User: The target is a CENP-V/GFA domain-containing protein from Rhodobacterales: MTQKYSGGCKCGNISYTVNGEVQWKVSCHCNWCQTSSGAAFRTFVLFNESDLEISGDTLKSYEDNGTEHGRPMINQFCSECGTQLGIKVPSMDARHIALGTLDQRKEIEIKDNIWWQESLDFVSFPSNSDVYKTGFWNGTGERILKP

The starting binder is a nanobody, numbered sequentially: DVQLVESGGGLVQAGGSLRVSCAASGRITDDNLMGWFRQAPGKEREFVAAIDLKFGITYYADSVKGRFTISRDSAKNTVYLQMNSLKPEDTAVYYCAATTNYDMWTFDDADIYDYWGQGTQVTVSS

Predicted starting complex, target first:
């Protein structure tokens, strides 16, 4: 039983397996994540690149070199059905897999919310979550604590 | 405050291996990203590798990916850089750095790192 996780796109042309554990699980509320997905925020499960095997001829990448943060970012999606698989952050040794493509998504509890300062007003602050103004956290005082 | 002390630099032949260490003291917490930058004579500092102390997520510059491995000790106050398949262009002063203000956009930007070590020389002879 070496495969722990699996998933794929809506049409089935892309499938993946993971032989390893989740490194991090997070919702990102930044403007880029909103626009690039067309959703209110993006939710990811991070796996080590070496634990992830992706198959399928329809996997396409869009490299956004004009991001509002000045850094390239890579969206990956299925060219047949449009399912967004996740993102690839250059230089990062983890892959952000879109939670909605994971077969085991109902087993995943998301406790971290980053870039909350750009979140949409209708999105509620989860009661058991850690919430960050920007990235992971900002030193000793920039994390937004639950009331 | 955080103090960072590098060690383990030296002279090595091309193709060889070397391990450098960075010990953090003071108010270091697992909120920190710790990493390595390097600066060769006449060049700008460049990002090498970093590790998120809380989650163990690693970052590597393209020029070192597959050759260098960053890791941390179980106490999360010491970071190691194992450098394999060394090339003469890896010759530089290697600086340890730390920050708590980073994300997927900023991890390789020297300007966001708050604390720096004094550097350790790595020299790769041909």
């Amino acid at each position: 039983m070496t495969q722990k996780y699996s998933g794929g796109c809506k049409c089935g042309n892309i499938s993946y397996t993971v032989n390893g554990e989740v490194q991090w699980k997070v919702s990102c509320h930044c403007n880029w994540c909103q626009t690039s997905s067309g959703a209110a925020f993006r939710t990811f499960v991070l796996f080590n690149e070496s634990d992830l095997e992706i198959s399928g001829d329809t996997l396409k990448s869009y490299e956004d070199n004009g991001t509002e943060h000045g850094r390239p970012m890579i969206n990956q999606f299925c060219s047949e059905c449009g399912t967004q698989l996740g993102i690839k952050v250059p230089s990062m040794d983890a892959r952000h897999i879109a939670l909605g493509t994971l077969d085991q998504r109902k087993e995943i509890e998301i406790k971290d919310n980053i870039w909350w300062q750009e979140s949409l007003d209708f999105v509620s602050f989860p009661s058991n979550s850690d919430v960050y103004k920007t990235g992971f956290w900002n030193g000793t005082g920039e994390r937004i604590l639950k009331p | 405050d955080v103090q960072l002390v590098e060690s383990g630099g030296g002279l090595v032949q091309a193709g060889g291996s070397l391990r450098v260490s960075c010990a953090a003291s003071g108010r270091i917490t697992d909120d920190n990203l710790m990493g390595w930058f390097r600066q060769a004579p006449g060049k700008e500092r460049e990002f090498v590798a970093a590790i998120d102390l809380k989650f163990g997520i690693t970052y590597y510059a393209d020029s070192v990916k597959g050759r260098f491995t960053i890791s941390r000790d179980s106490a999360k106050n010491t970071v190691y850089l194992q450098m394999n398949s060394l090339k003469p262009e890896d010759t530089a002063v290697y600086y340890c750095a730390a920050t708590t203000n980073y994300d997927m956009w900023t991890f390789d930007d020297a300007d966001i790192y708050d604390y720096w070590g004094q550097g350790t020389q790595v020299t790769v002879s041909s």

Where does it sit?

Reply: Its CDR2 lies against target W24 and the S91–D93 loop, while CDR3 reaches target H69, R71, M73, W115, G135 and F136. All structures and outcomes here come from computed predictions, not affinity measurements.

User: In CDR3, binder Y102 touches target F136, and W105 contacts target T67, H69, R71, M73 and W115. Does Y102W+W105I improve binding, or is it a liability?

Reply: Neither; it's predicted to be neutral, so the parent sequence stays. W102 keeps target F136 and shifts its backbone hydrogen bonding to W137 and N138. I105 retains only target H69 and a backbone bond to R71. Gains and losses may cancel.

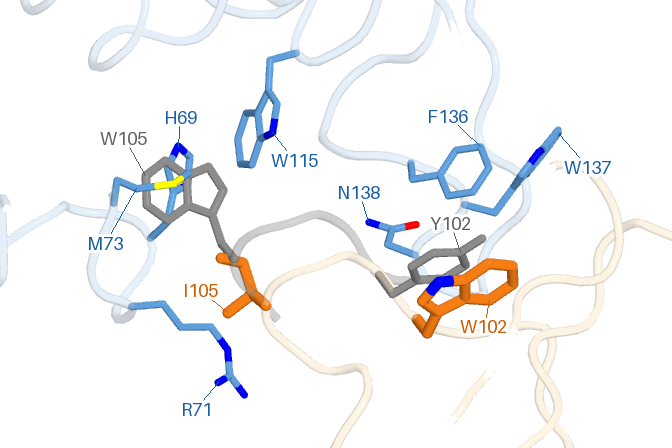
Y102W+W105I near target H69, R71 and F136, with old side chains gray, new ones orange and target residues blue. Dashes in these pictures mark polar contacts in a single prediction; the description keeps to bonds found in a majority of the models.

User: Binder F55, in CDR2, rests on target W24. Is F55R expected to be affinity-enhancing or affinity-reducing?

Reply: Expected to be enhancing, and this mutant becomes the parent sequence. R55 touches both target W24 and W137, and the binder's G56 backbone gains a hydrogen bond to target Q23. Arginine's reach and positive charge probably suit these electron-rich tryptophan rings.

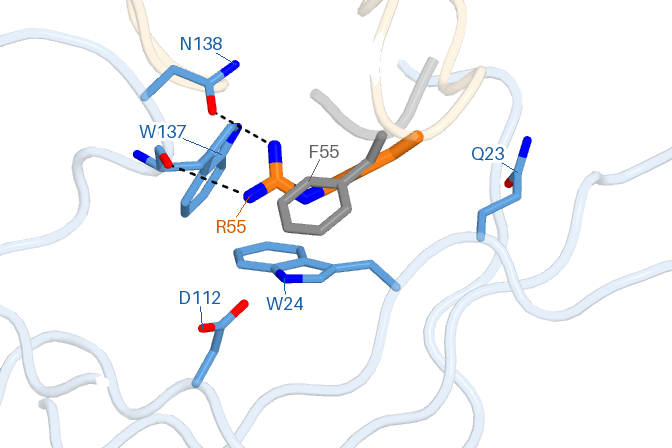
F55R with target W24, D112 and W137.

User: Also in CDR2, K54 has no steady contact and I57 leans on target Q23. Would K54R+I57T disrupt binding?

Reply: Yes, modelled binding suffers, so neither mutation is kept. R54 finds no partner, T57 touches target M92 instead, and binder hydrogen bonds to target Q23 and P90 disappear. The smaller, polar threonine may seat the loop less well.

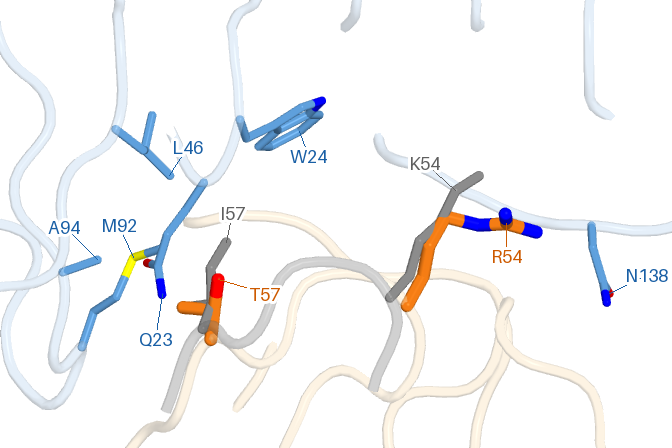
K54R+I57T with target Q23, W24 and M92.

User: The backbone of binder G56 bonds to target Q23, and Y102 now lies against target W137. Estimate whether G56K+Y102F improves, impairs, or maintains binding.

Reply: It likely improves predicted binding, and both mutations carry forward. K56 keeps the backbone bond, while F102 only grazes target G135–N138. Binder I57 gains contact with target M92, and D103 with target G135, though other contacts go. Neither mutation can be credited alone.

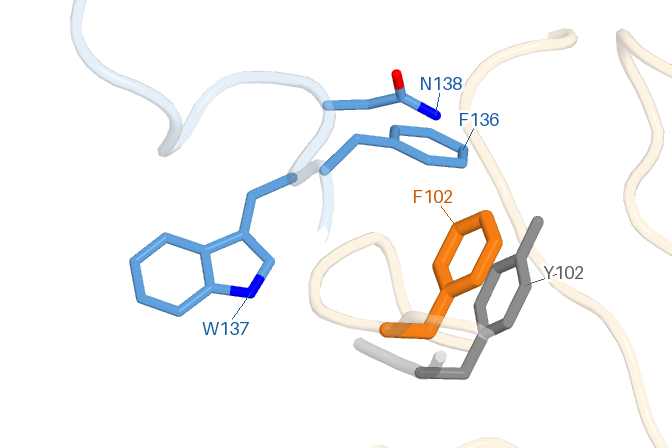
Y102F with target F136, W137 and N138.

User: In CDR2, K54 brushes target N138 and Y59 presses on target M92. Does K54R+Y59T make this a weaker binder?

Reply: Yes, weaker in the prediction, so it's dropped. R54 stays peripheral and T59 touches target S91 and M92, but binder I57 loses target M92, and M104 loses target M73 and V89. Tyrosine's ring may support the surrounding hydrophobic packing, although K54R could also contribute.

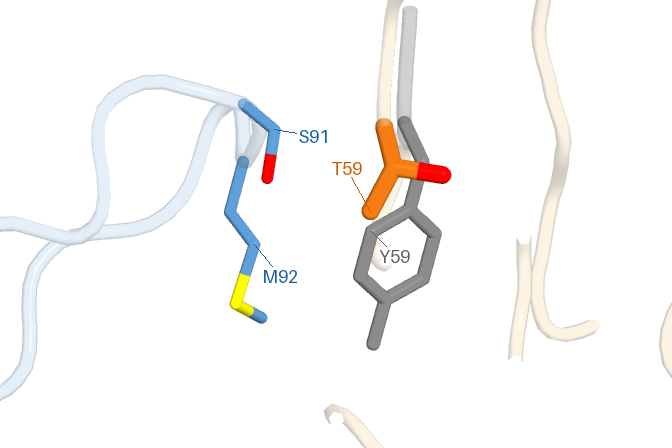
Y59T with target S91 and M92.

User: Binder N101, in CDR3, hardly reaches target W137. Does N101Y improve binding, or is it a liability?

Reply: Neither; it's computed as neutral and isn't adopted. Y101 settles against target F136 and N138, so extra contact alone apparently isn't enough.

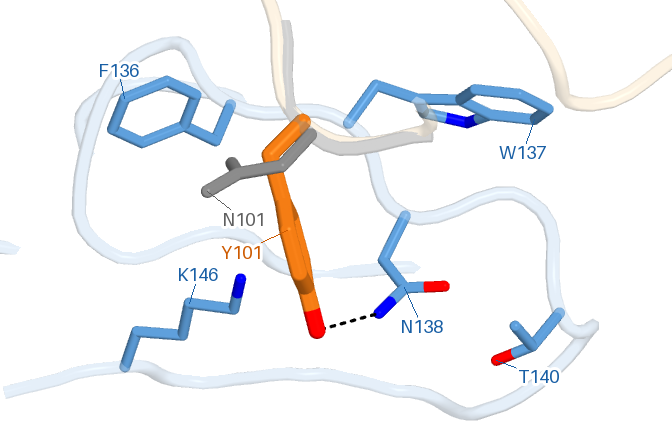
N101Y with target F136, W137 and N138.

User: Binder Y59 sits on target M92, and CDR3's D103 on target G135. Is Y59R+D103G expected to be affinity-enhancing or affinity-reducing?

Reply: Expected to be strongly reducing, so it's discarded. No reliable pose emerges, leaving no contacts to read. A charge beside methionine could be unfavorable, and glycine could loosen CDR3.

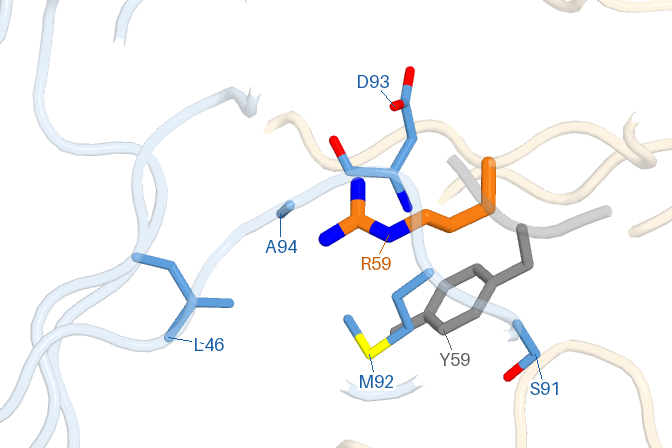
Y59R with target S91, M92 and D93.

User: Binder D31, in CDR1, just grazes target N138. Would D31K disrupt binding?

Reply: Yes, predicted binding falls, and aspartate stays. K31 touches target N138 and T140, with a backbone bond to N138, but binder K56 loses its bond to target Q23. Removing the negative charge may unsettle the neighboring loops.

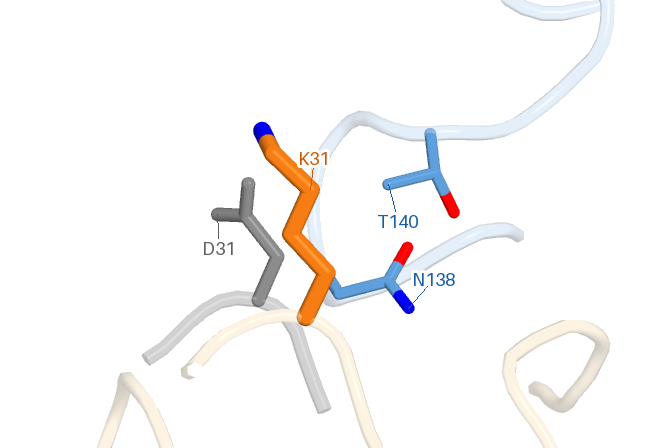
D31K with target N138 and T140.

User: CDR2's T58 hydrogen-bonds to target D93 through backbone and side chain, and D103 still meets target G135. Estimate whether T58G+D103S improves, impairs, or maintains binding.

Reply: It likely improves modelled binding, giving a new parent sequence. G58 holds target D93 by backbone alone, and S103 fits against target G135, F136 and W137. In the binder framework, Y60 gains contact with target D93, and K65 with target P90 and M92. Smaller side chains may allow a closer approach, though their effects aren't separable.

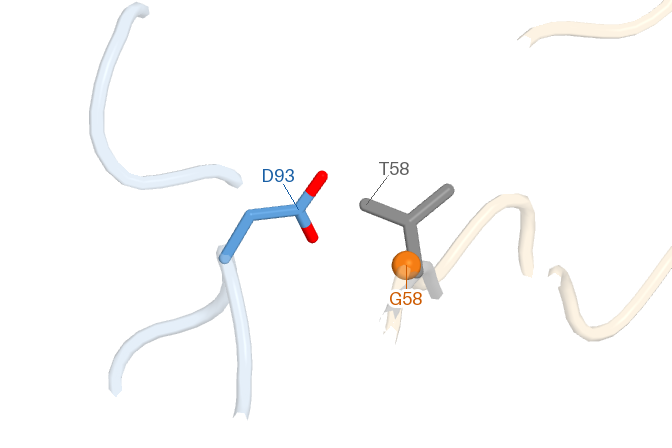
T58G with target D93.

User: Binder F107, in CDR3, lies across target R71 and S91. Does F107L make this a weaker binder?

Reply: Yes, far weaker by prediction, so F107 remains. Leucine scarcely reaches target R71 and loses S91, and binder K56's bond to target Q23 goes too. A flat aromatic ring probably bridges the two target loops and suits arginine's charged group as leucine cannot.

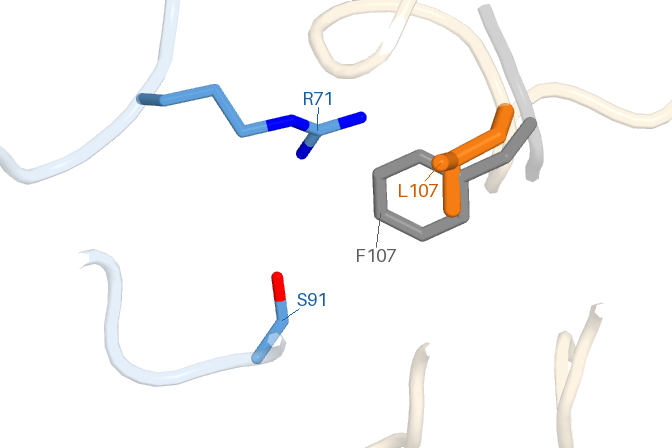
F107L with target R71 and S91.

User: CDR2's D52 skims target W137, and CDR3's T106 rests on target F136. Does D52N+T106S improve binding, or is it a liability?

Reply: It's a large predicted liability and is set aside. N52 only brushes target F136, S106 leaves that ring and grazes target R71, and binder M104 loses its backbone bond to R71. Threonine's methyl may anchor CDR3, or D52's charge may help organize the loops.

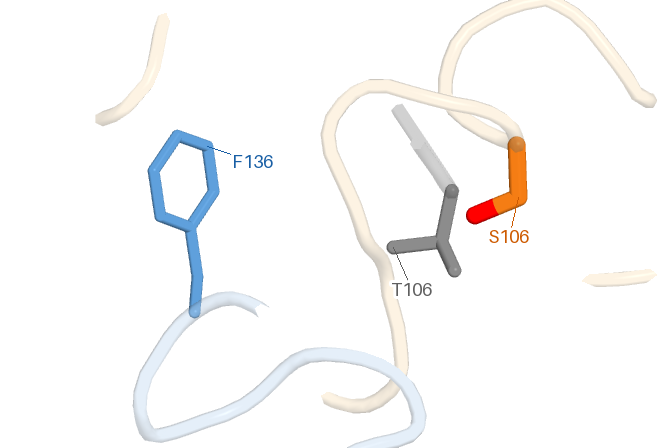
T106S with target F136.

User: Binder S103 touches target G135–W137, and F107 target R71 and S91. Is S103Y+F107M expected to be affinity-enhancing or affinity-reducing?

Reply: Expected to be reducing, so the parent sequence stands. Y103 keeps only target F136, and M107 hardly meets target R71. The loss at 107 resembles leucine's, again suggesting that the ring matters, while tyrosine may be too bulky at 103.

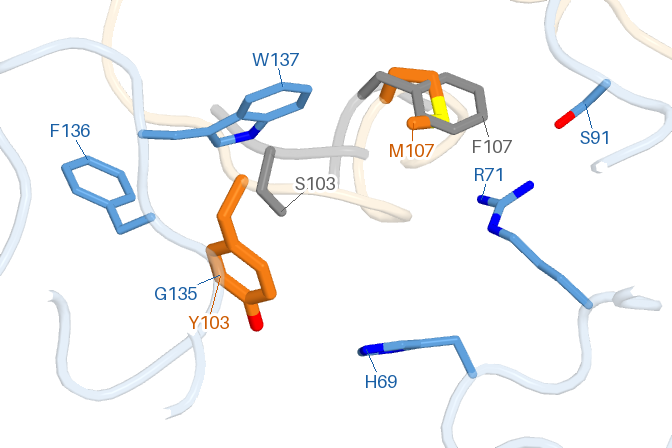
S103Y+F107M with target R71, S91 and F136.

User: Binder G58 bonds to target D93, and F102 now leans on target W137. Would G58Y+F102L disrupt binding?

Reply: Yes, severely in the model, and it isn't kept. The binder has no dependable placement. Tyrosine might crowd the backbone pairing with target D93, or leucine might be a poor partner for target W137.

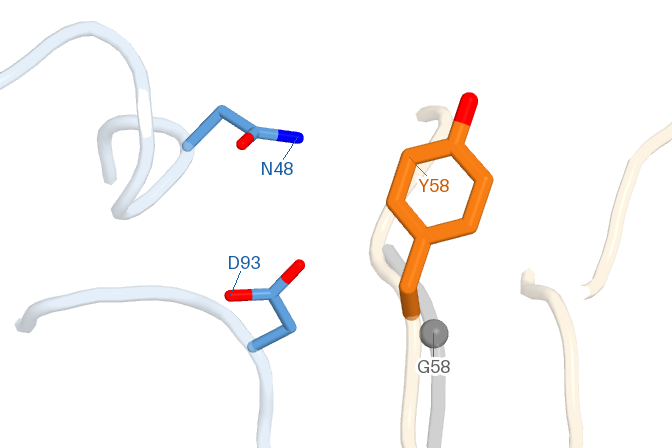
G58Y with target N48 and D93.

User: Binder D31 still only skims target N138. Estimate whether D31A improves, impairs, or maintains binding.

Reply: It likely impairs predicted binding, so D31 stays. A31 makes no lasting contact, and the contacts don't explain the drop. Since lysine also does worse, aspartate may help through charge or loop shape.

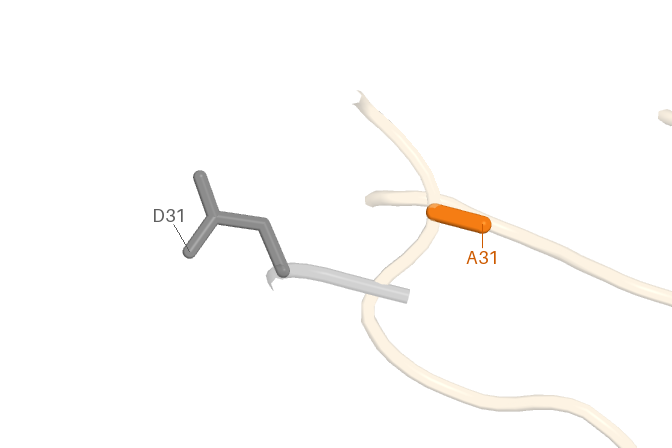
D31A, with the old binder laid onto the new pose and no target residue close enough to draw.

User: Binder R55 spans target W24 and W137 and now forms a salt bridge with target D112, while T106 touches target F136. Does R55Y+T106S make this a weaker binder?

Reply: Yes, it's computed to be weaker and is dropped. Y55 touches target Q23 and W24 and hydrogen-bonds to W24 and D112, but loses W137 and the salt bridge. S106 has no steady contact, and binder M104's bond to target R71 vanishes, as in the earlier T106S mutant. Both mutations plausibly cost something.

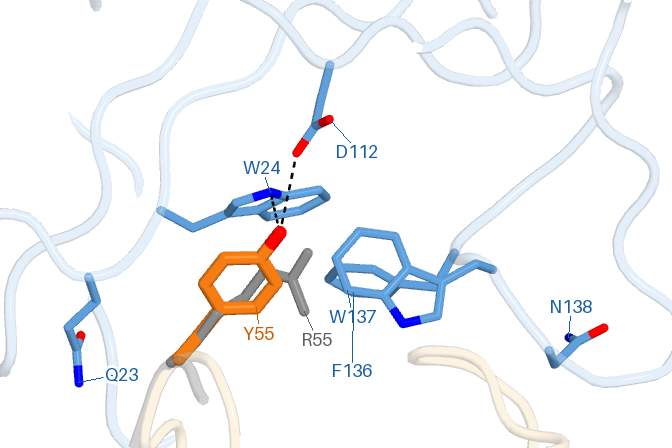
R55Y with target W24, D112 and W137.

User: R55 has those same partners, and binder W105 nestles among target H69, M73, I114, W115 and G135. Does R55F+W105L improve binding, or is it a liability?

Reply: It's a predicted liability, so neither mutation stays. F55 keeps only target W24, and L105 only target H69 and the backbone bond to R71. Undoing the helpful F55R could suffice to explain this. Leucine covers less surface than tryptophan, but the earlier mutant with I105 holds level, so that cost is uncertain.

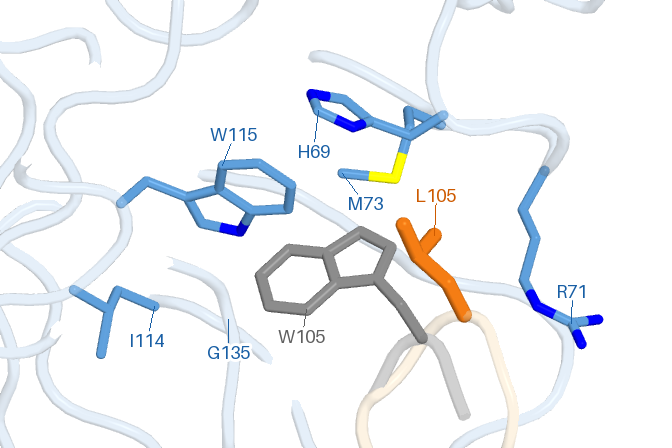
W105L with target H69, M73, I114 and W115.

User: Which design is best overall?

Reply: F55R+G56K+T58G+Y102F+D103S, predicted to bind far better than the start, with a confidently modelled interface: DVQLVESGGGLVQAGGSLRVSCAASGRITDDNLMGWFRQAPGKEREFVAAIDLKRKIGYYADSVKGRFTISRDSAKNTVYLQMNSLKPEDTAVYYCAATTNFSMWTFDDADIYDYWGQGTQVTVSS

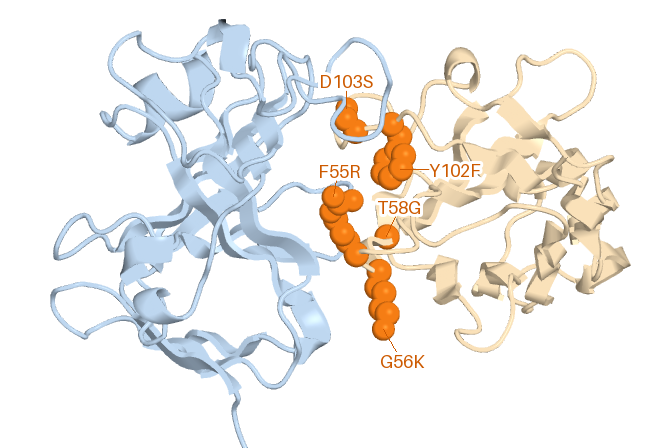
The final complex, target pale blue and binder pale orange, with side chains that differ from the start as orange spheres.

User: What does this target want from a binder?

Reply: The predictions most clearly favor arginine at binder position 55, reaching target W24, W137 and D112, and phenylalanine at 107, against target R71 and S91. Single mutations support both.

With less direct evidence, they favor I57 and Y59 around target M92, and backbone bonds from K56, G58 and Y60 to target Q23, D93 and S91. In CDR3, they favor an aromatic at 102, a small serine at 103 and threonine at 106 along target G135–W137. Binder M104 and W105 supply broad hydrophobic contact, and D108 pairs with target R71.

The predictions discourage aliphatic residues at 107 and replacing D31, however peripheral it looks. Bulk at 58 or 103, K54R, D52N, T106S and replacing Y59 also look risky, though each appears only alongside another mutation.